# Mutating a minibinder against a bacterial glycosyltransferase

The target is a bacterial glycosyltransferase of the WecB/TagA/CpsF family.

Target sequence: MDQKKVVDFLGIQLNNLTAEEILDHVDQCIAQRKICQIVGVNVDQALRVIENPVSKKIFEDAEIVFTDGKPIIWMAKWLKRPIVEKISGPDLMELLCERAAKKGYRIFLLGAGPGVAANAAKNLEQRYPGFQCAGTYSPPMGFEKDPKEMEKIISMLKESQADQLFVGMGSPKQDIFIYENMQKYQIPVSYSMGAALDFIGGSVKRAPKWMCDYGLEWLHRCMTNPKRLVKRYVEDLRIFSYYRKFRRQEKKAGRL

Starting binder: MRFYFESKEEFFEFARSAKESGSKESAYIVLASFLEFLEQLGDFDEEEMDELIDLIEYLKKNI

All structures and binding effects described here are computed rather than measured.

## Design 1

Q: With the starting binder as the template, what does L31K/D54I do?

A: Computed binding goes down sharply, and no reliable pose emerges. In the template, helix 2's L31 rests against target V234 and L237, while helix 3's D54 forms a salt bridge with target R244. Putting charge on a hydrophobic patch and removing it beside an arginine could both hurt.

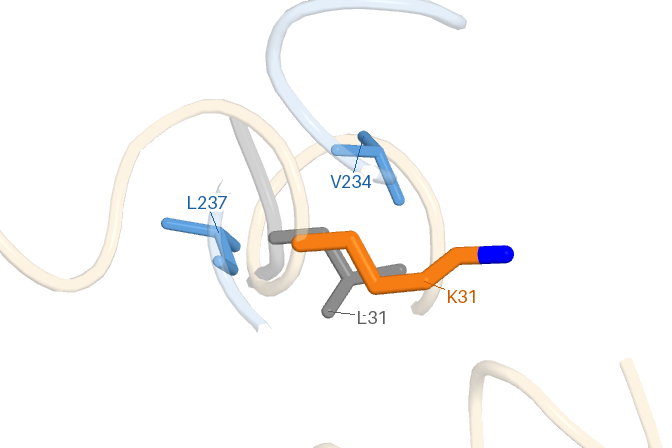
L31K overlaid on the template's pose near V234 and L237, with old side chains gray, new ones orange and target residues blue. The close-ups each come from a single predicted structure, whose polar contacts are dashed; the text follows the consensus of the predictions, so the two can differ.

## Design 2

Q: How does L35M/G42P/I53L fare?

A: It is predicted to impair binding severely. The binder shifts, and M35 keeps target P71, L237 and F240 but loses leucine's contacts with W74, Y214 and Y233. Binder position 53 loses target S241, and loop position 42 makes no lasting contact before or after. No single mutation can be blamed.

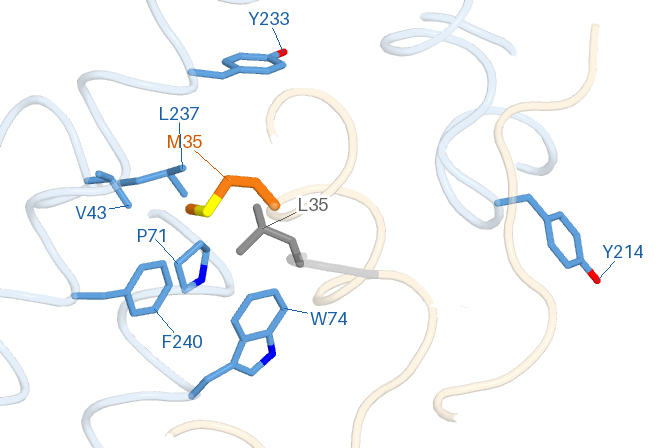
L35M among target P71, W74, Y233, L237 and F240.

## Design 3

Q: What follows from D50Q/I63M?

A: Computed binding drops steeply, leaving no dependable pose. The template's D50 forms salt bridges with target R247 and R248, which neutral glutamine cannot do. Since the binder's terminal I63 only grazes target V234, the lost charge is the likelier cause.

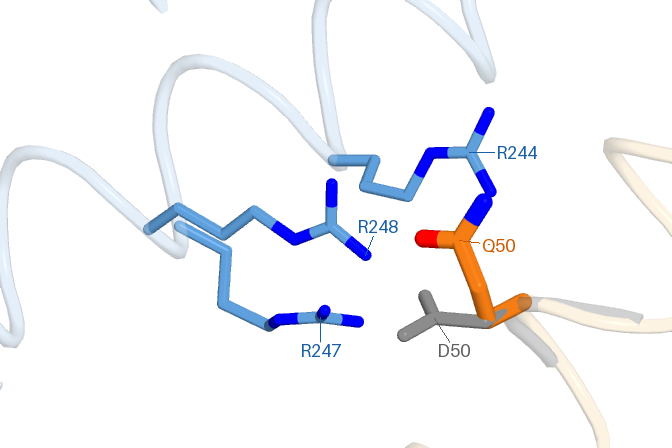
D50Q laid onto the template's pose beside target R244, R247 and R248.

## Design 4

Q: What about M1A/E39R/D54P?

A: Predicted binding falls far, and the binder cannot be placed with confidence. E39R puts a positive charge where glutamate paired with target K70. D54P removes the bridge to target R244 and may distort helix 3. The binder's M1 had only brushed target V230.

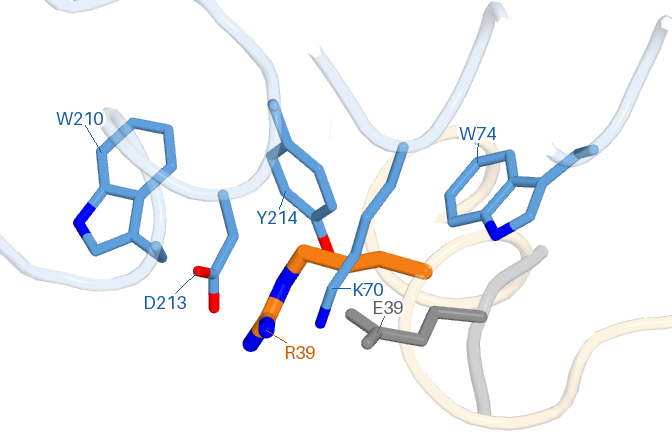
E39R laid onto the template's pose near target K70, W74 and Y214.

## Design 5

Q: Where does E57D/K60L/I63V take the binder?

A: Computed binding goes down heavily, which the local contacts do not explain. D57 keeps the hydrogen bond to target S241 and adds a bridge to R244, L60 adds target L237 to V234, and V63 gives up a marginal contact. Farther away, helix 2 loses hydrogen bonds to target Y214 and Y233.

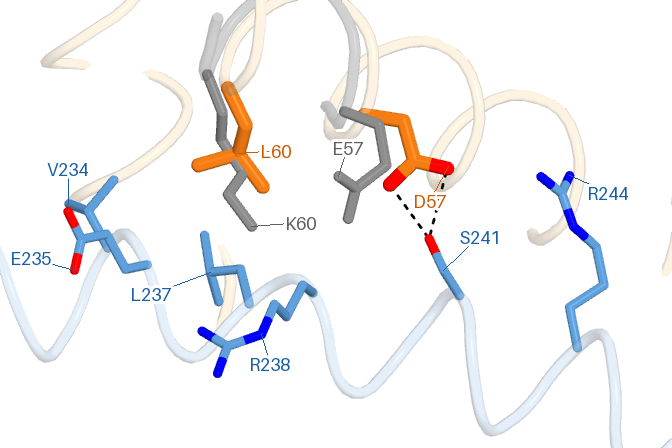
K60L and E57D near target V234, L237, S241 and R244.

## Design 6

Q: What is the effect of D50E/I53M/K60P?

A: The set is predicted to impair binding greatly, with no trustworthy pose. It lengthens the acid facing target R247 and R248, replaces the branched side chain on target F240, and puts proline into helix 3 beside target V234. Any of these could disturb the fit.

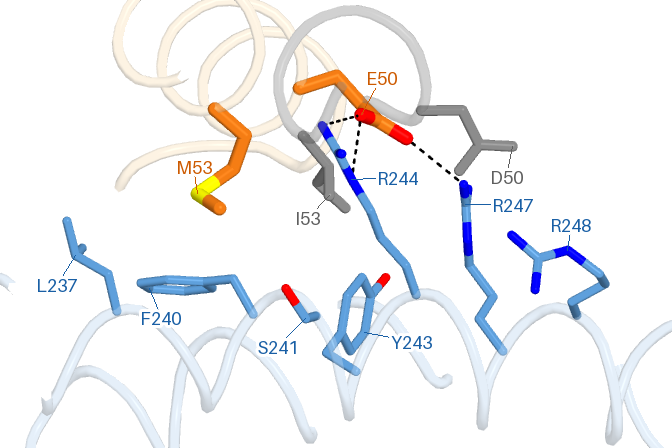
I53M and D50E near target F240, R244, R247 and R248.

## Design 7

Q: How does F3T/L35M/M49L fare?

A: Computed binding goes up, making this the new template. In helix 3, L49 keeps target W78 and adds Y243, which binder I53 now also reaches. M35 holds most of leucine's contacts, though not target Y214, and position 3 stays off the interface. Fuller packing on the aromatic rings may explain the gain, but no mutation is tested alone.

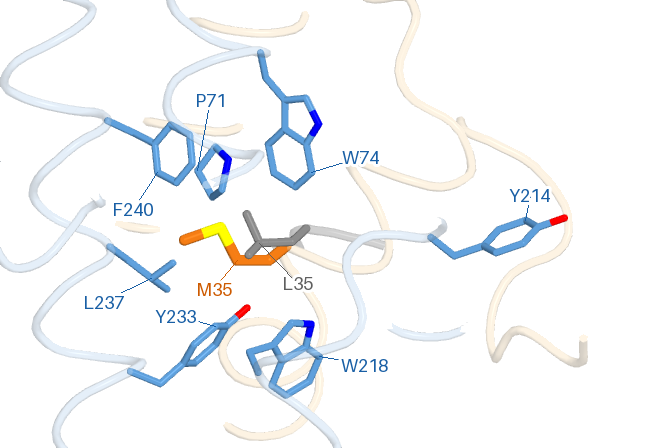
L35M among target P71, W74, Y233, L237 and F240.

## Design 8

Q: What does I53L/E57D do to this template?

A: Predicted binding falls sharply. L53 still meets target F240, Y243 and R244, but the shorter D57 loses the hydrogen bond to target S241. The pose moves and binder M35 leaves target Y233, suggesting that small changes in helix 3 can unsettle helix 2.

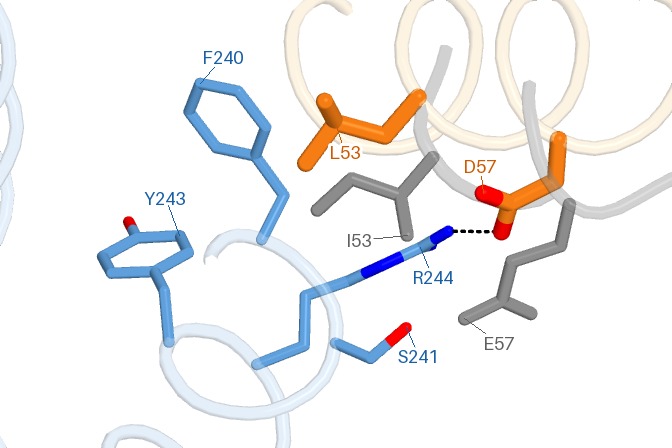
I53L and E57D beside target F240, S241, Y243 and R244.

## Design 9

Q: And E39A/I53L?

A: This pair is predicted to impair binding. Alanine still touches target W74 but cannot hydrogen-bond to it or bridge to K70. L53 trades target Y243 for S241, and in the shifted pose binder M35 loses target P71 and W74. New contacts from binder D43 apparently do not compensate.

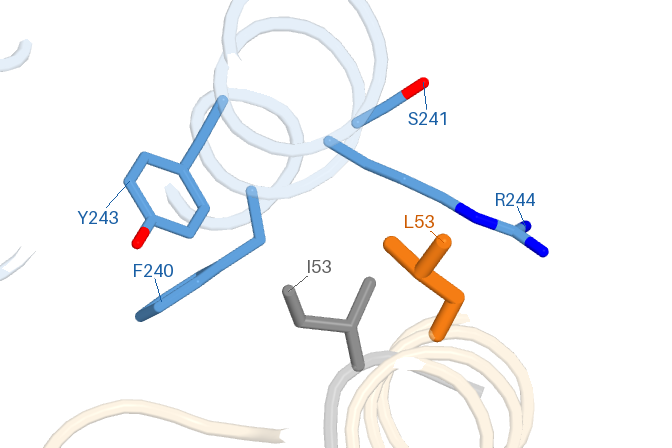
I53L near target F240, S241, Y243 and R244.

## Design 10

Q: What happens with R2K/G42P?

A: Computed binding goes down. Binder position 2 has no steady contact either way, and P42 gains a backbone hydrogen bond to target W78, so contacts offer no explanation. Perhaps the loop between helices 2 and 3 benefits from glycine's flexibility.

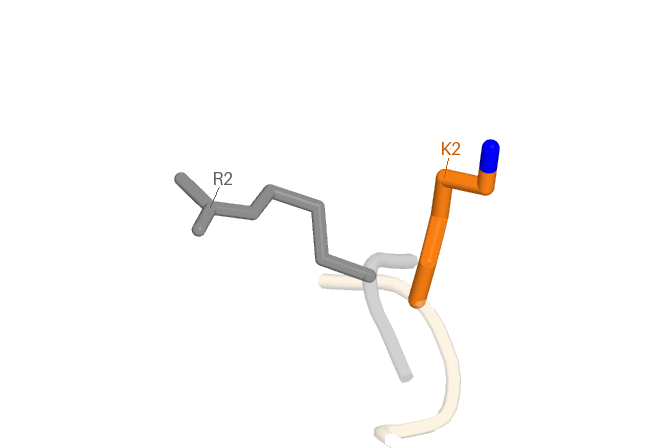
R2K, with no target residue near enough to draw.

## Design 11

Q: How does E39A/E46D/I53L compare with the template?

A: Computed binding is far lower. The bridge to target K70 and position 53's contact with target Y243 disappear as in design 9, and now D46 pairs with target R247 instead of K251. E46D alone separates these two designs, so glutamate's longer reach seems to help, at least in this background.

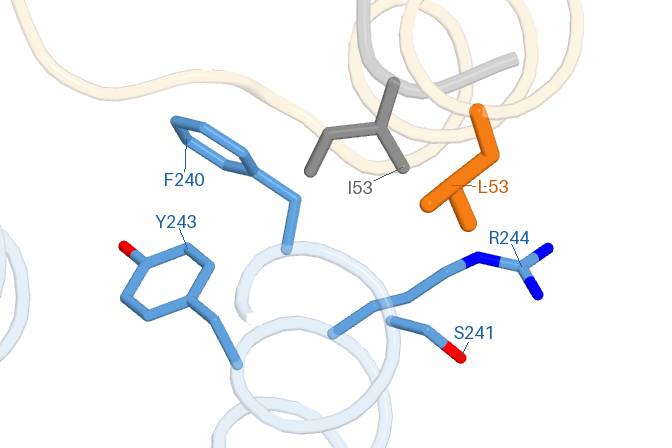
I53L beside target F240, S241, Y243 and R244.

## Design 12

Q: What comes of M1V/L49I?

A: A large drop in predicted binding. I49 still contacts target W78 and Y243, and V1 merely skims target D213, yet binder M35 loses target W74 and Y233. Isoleucine's branch near the backbone may alter how the helices sit, though the contacts leave the cause open.

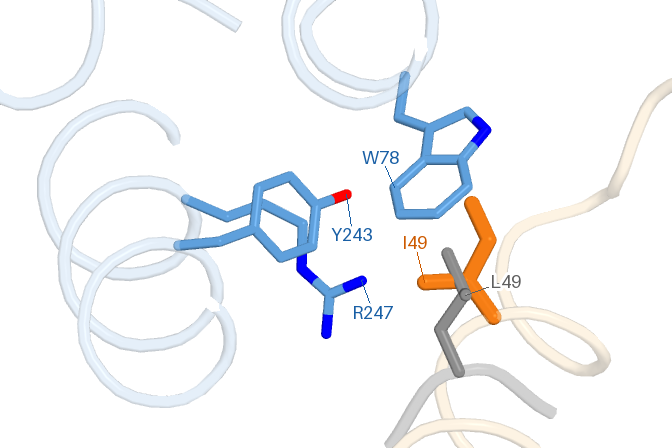
L49I near target W78, Y243 and R247.

## Design 13

Q: What does L31N/D54S do?

A: It is predicted to impair binding badly. Polar N31 leaves target V234 and L237 for Y233, and S54 loses the bridge to target R244. The binder shifts, taking its F34 and M35 off target F240. As in design 1, both positions change together, so their costs cannot be separated.

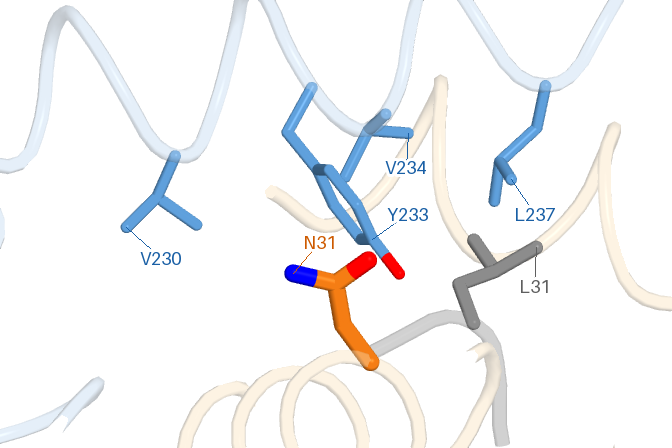
L31N near target V230, Y233, V234 and L237.

## Design 14

Q: Which way does M35L/L49G/E57Q move computed binding?

A: Down, by a wide margin. G49 has no side chain to cover target W78 and Y243, neutral Q57 loses its bonds to target S241 and R244, and L35 lacks target W74 and Y233 in the altered pose. Leucine occupied position 35 in the starting binder, so the other two mutations are stronger suspects.

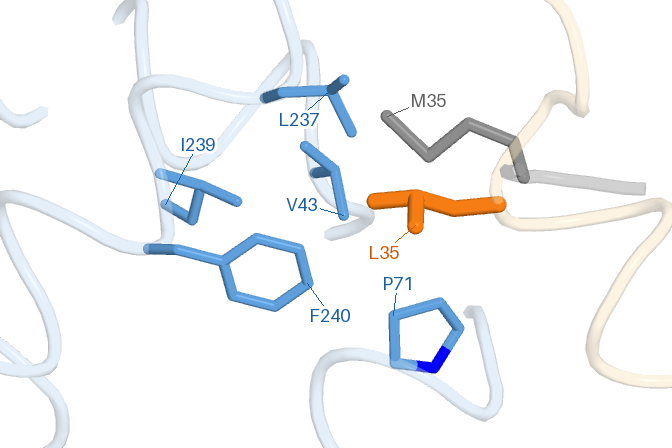
M35L near target P71, L237 and F240, with the old binder laid onto the new pose.

## Design 15

Q: What is the result of A32M/E36P?

A: The pair is predicted to improve binding and becomes the template. In helix 2, A32 hardly reached target W218 and Y233, whereas M32 packs against both and V230. P36 keeps target W218 but drops L216, and binder Y28 leaves target V230. Methionine plausibly fills a hydrophobic gap, although proline, which removes a charge beside the tryptophan, may contribute.

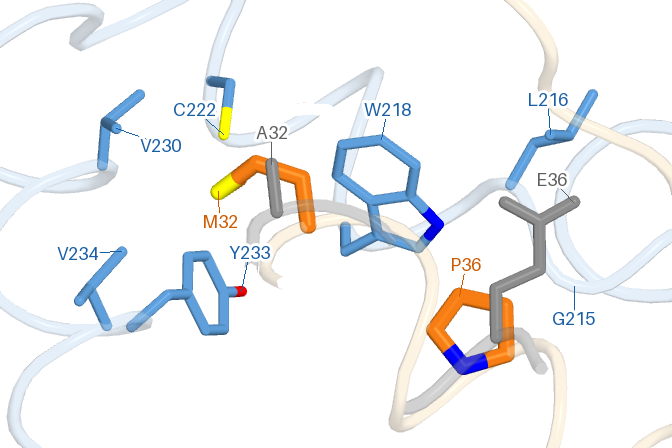
A32M and E36P near target L216, W218, V230 and Y233.

## Design 16

Q: On this template, what does E46D/I53L/E57D do?

A: Computed binding falls steeply. Neither aspartate holds a steady contact, whereas E46 reached target R247 and K251, and E57 reached target S241 and R244. L53 again exchanges target Y243 for S241. Keeping the charge seems insufficient when the side chains are shorter.

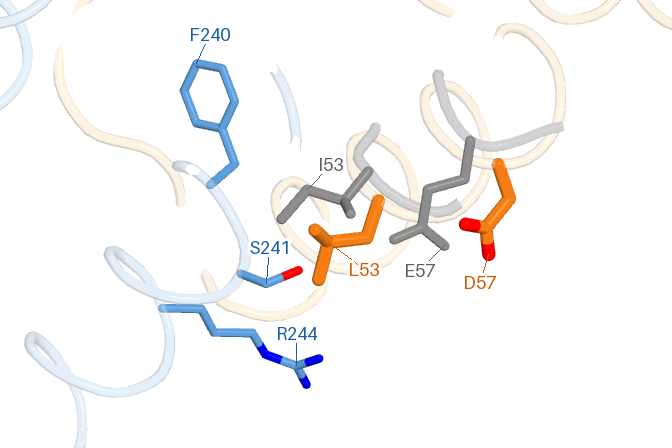
I53L and E57D near target F240, S241 and R244, with the old binder laid onto the new pose.

## Design 17

Q: How about F44I/L49F?

A: Predicted binding goes down greatly. F49 adds target W74, M75 and F240 to W78 and Y243, and loop residue I44 newly touches target W74. However, the binder moves, its M35 leaves target W74, and its E39 loses target K70. The larger ring may win contacts by displacing its neighbours.

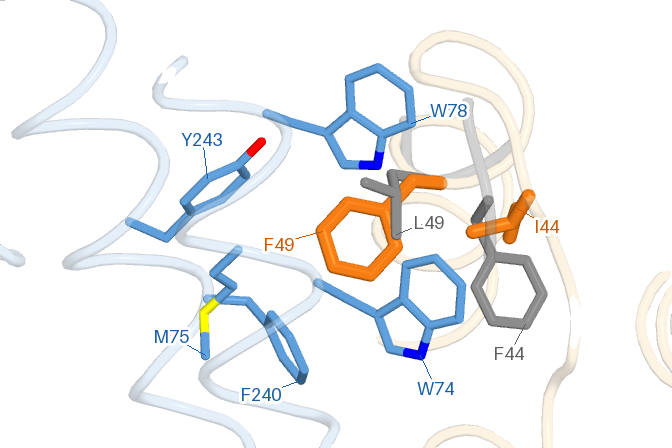
L49F and F44I near target W74, M75, W78, F240 and Y243, with the old binder laid onto the new pose.

## Design 18

Q: What does L31P/L38A/E46F bring?

A: It is predicted to impair binding strongly. In helix 2, P31 loses target V234 and the small A38 loses target F240. F46 packs against target R247 and L256 but cannot bridge to K251. Thinner packing, a proline-strained helix and the missing charge could each contribute.

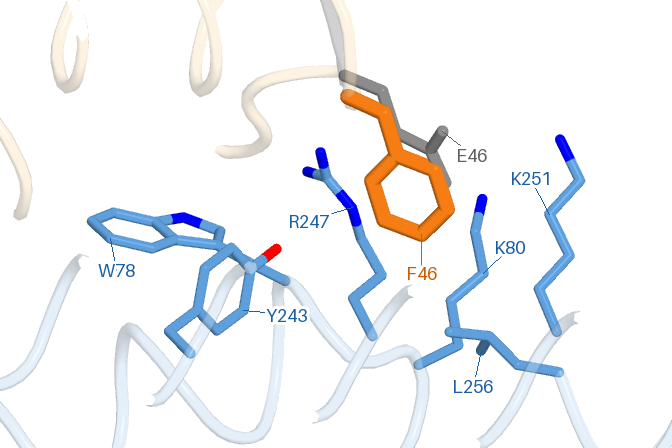
E46F near target R247, K251 and L256.

## What the predictions favor

The best design overall is design 15, which carries F3T/A32M/L35M/E36P/M49L and has a confidently predicted interface.

Final binder: MRTYFESKEEFFEFARSAKESGSKESAYIVLMSFMPFLEQLGDFDEEELDELIDLIEYLKKNI

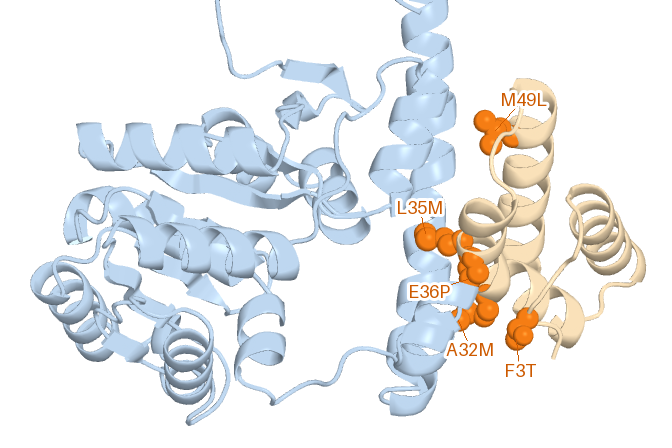
The final complex, with the target pale blue, the binder pale orange and side chains that differ from the start as orange spheres.

The predictions favor a hydrophobic centre on two binder helices. On helix 2, L31 covers target V234 and L237, M32 and P36 meet target W218, and F34, M35 and L38 gather around target F240, the last two also reaching W74. On helix 3, L49 and I53 span target W78, F240 and Y243.

Around that centre, they favor acids facing the target's basic residues: binder E39 for K70, E46 for K251, D50 for R244, R247 and R248, and D54 and E57 for R244.

Most evidence comes from combined mutations, but the predictions argue against neutralizing or reversing these acids, shortening E46 or E57, making position 31 polar, and placing proline at 31, 42, 54 or 60. Shape also seems to matter: every design that replaces L49 or I53, even with an isomer, has lower computed binding than its template.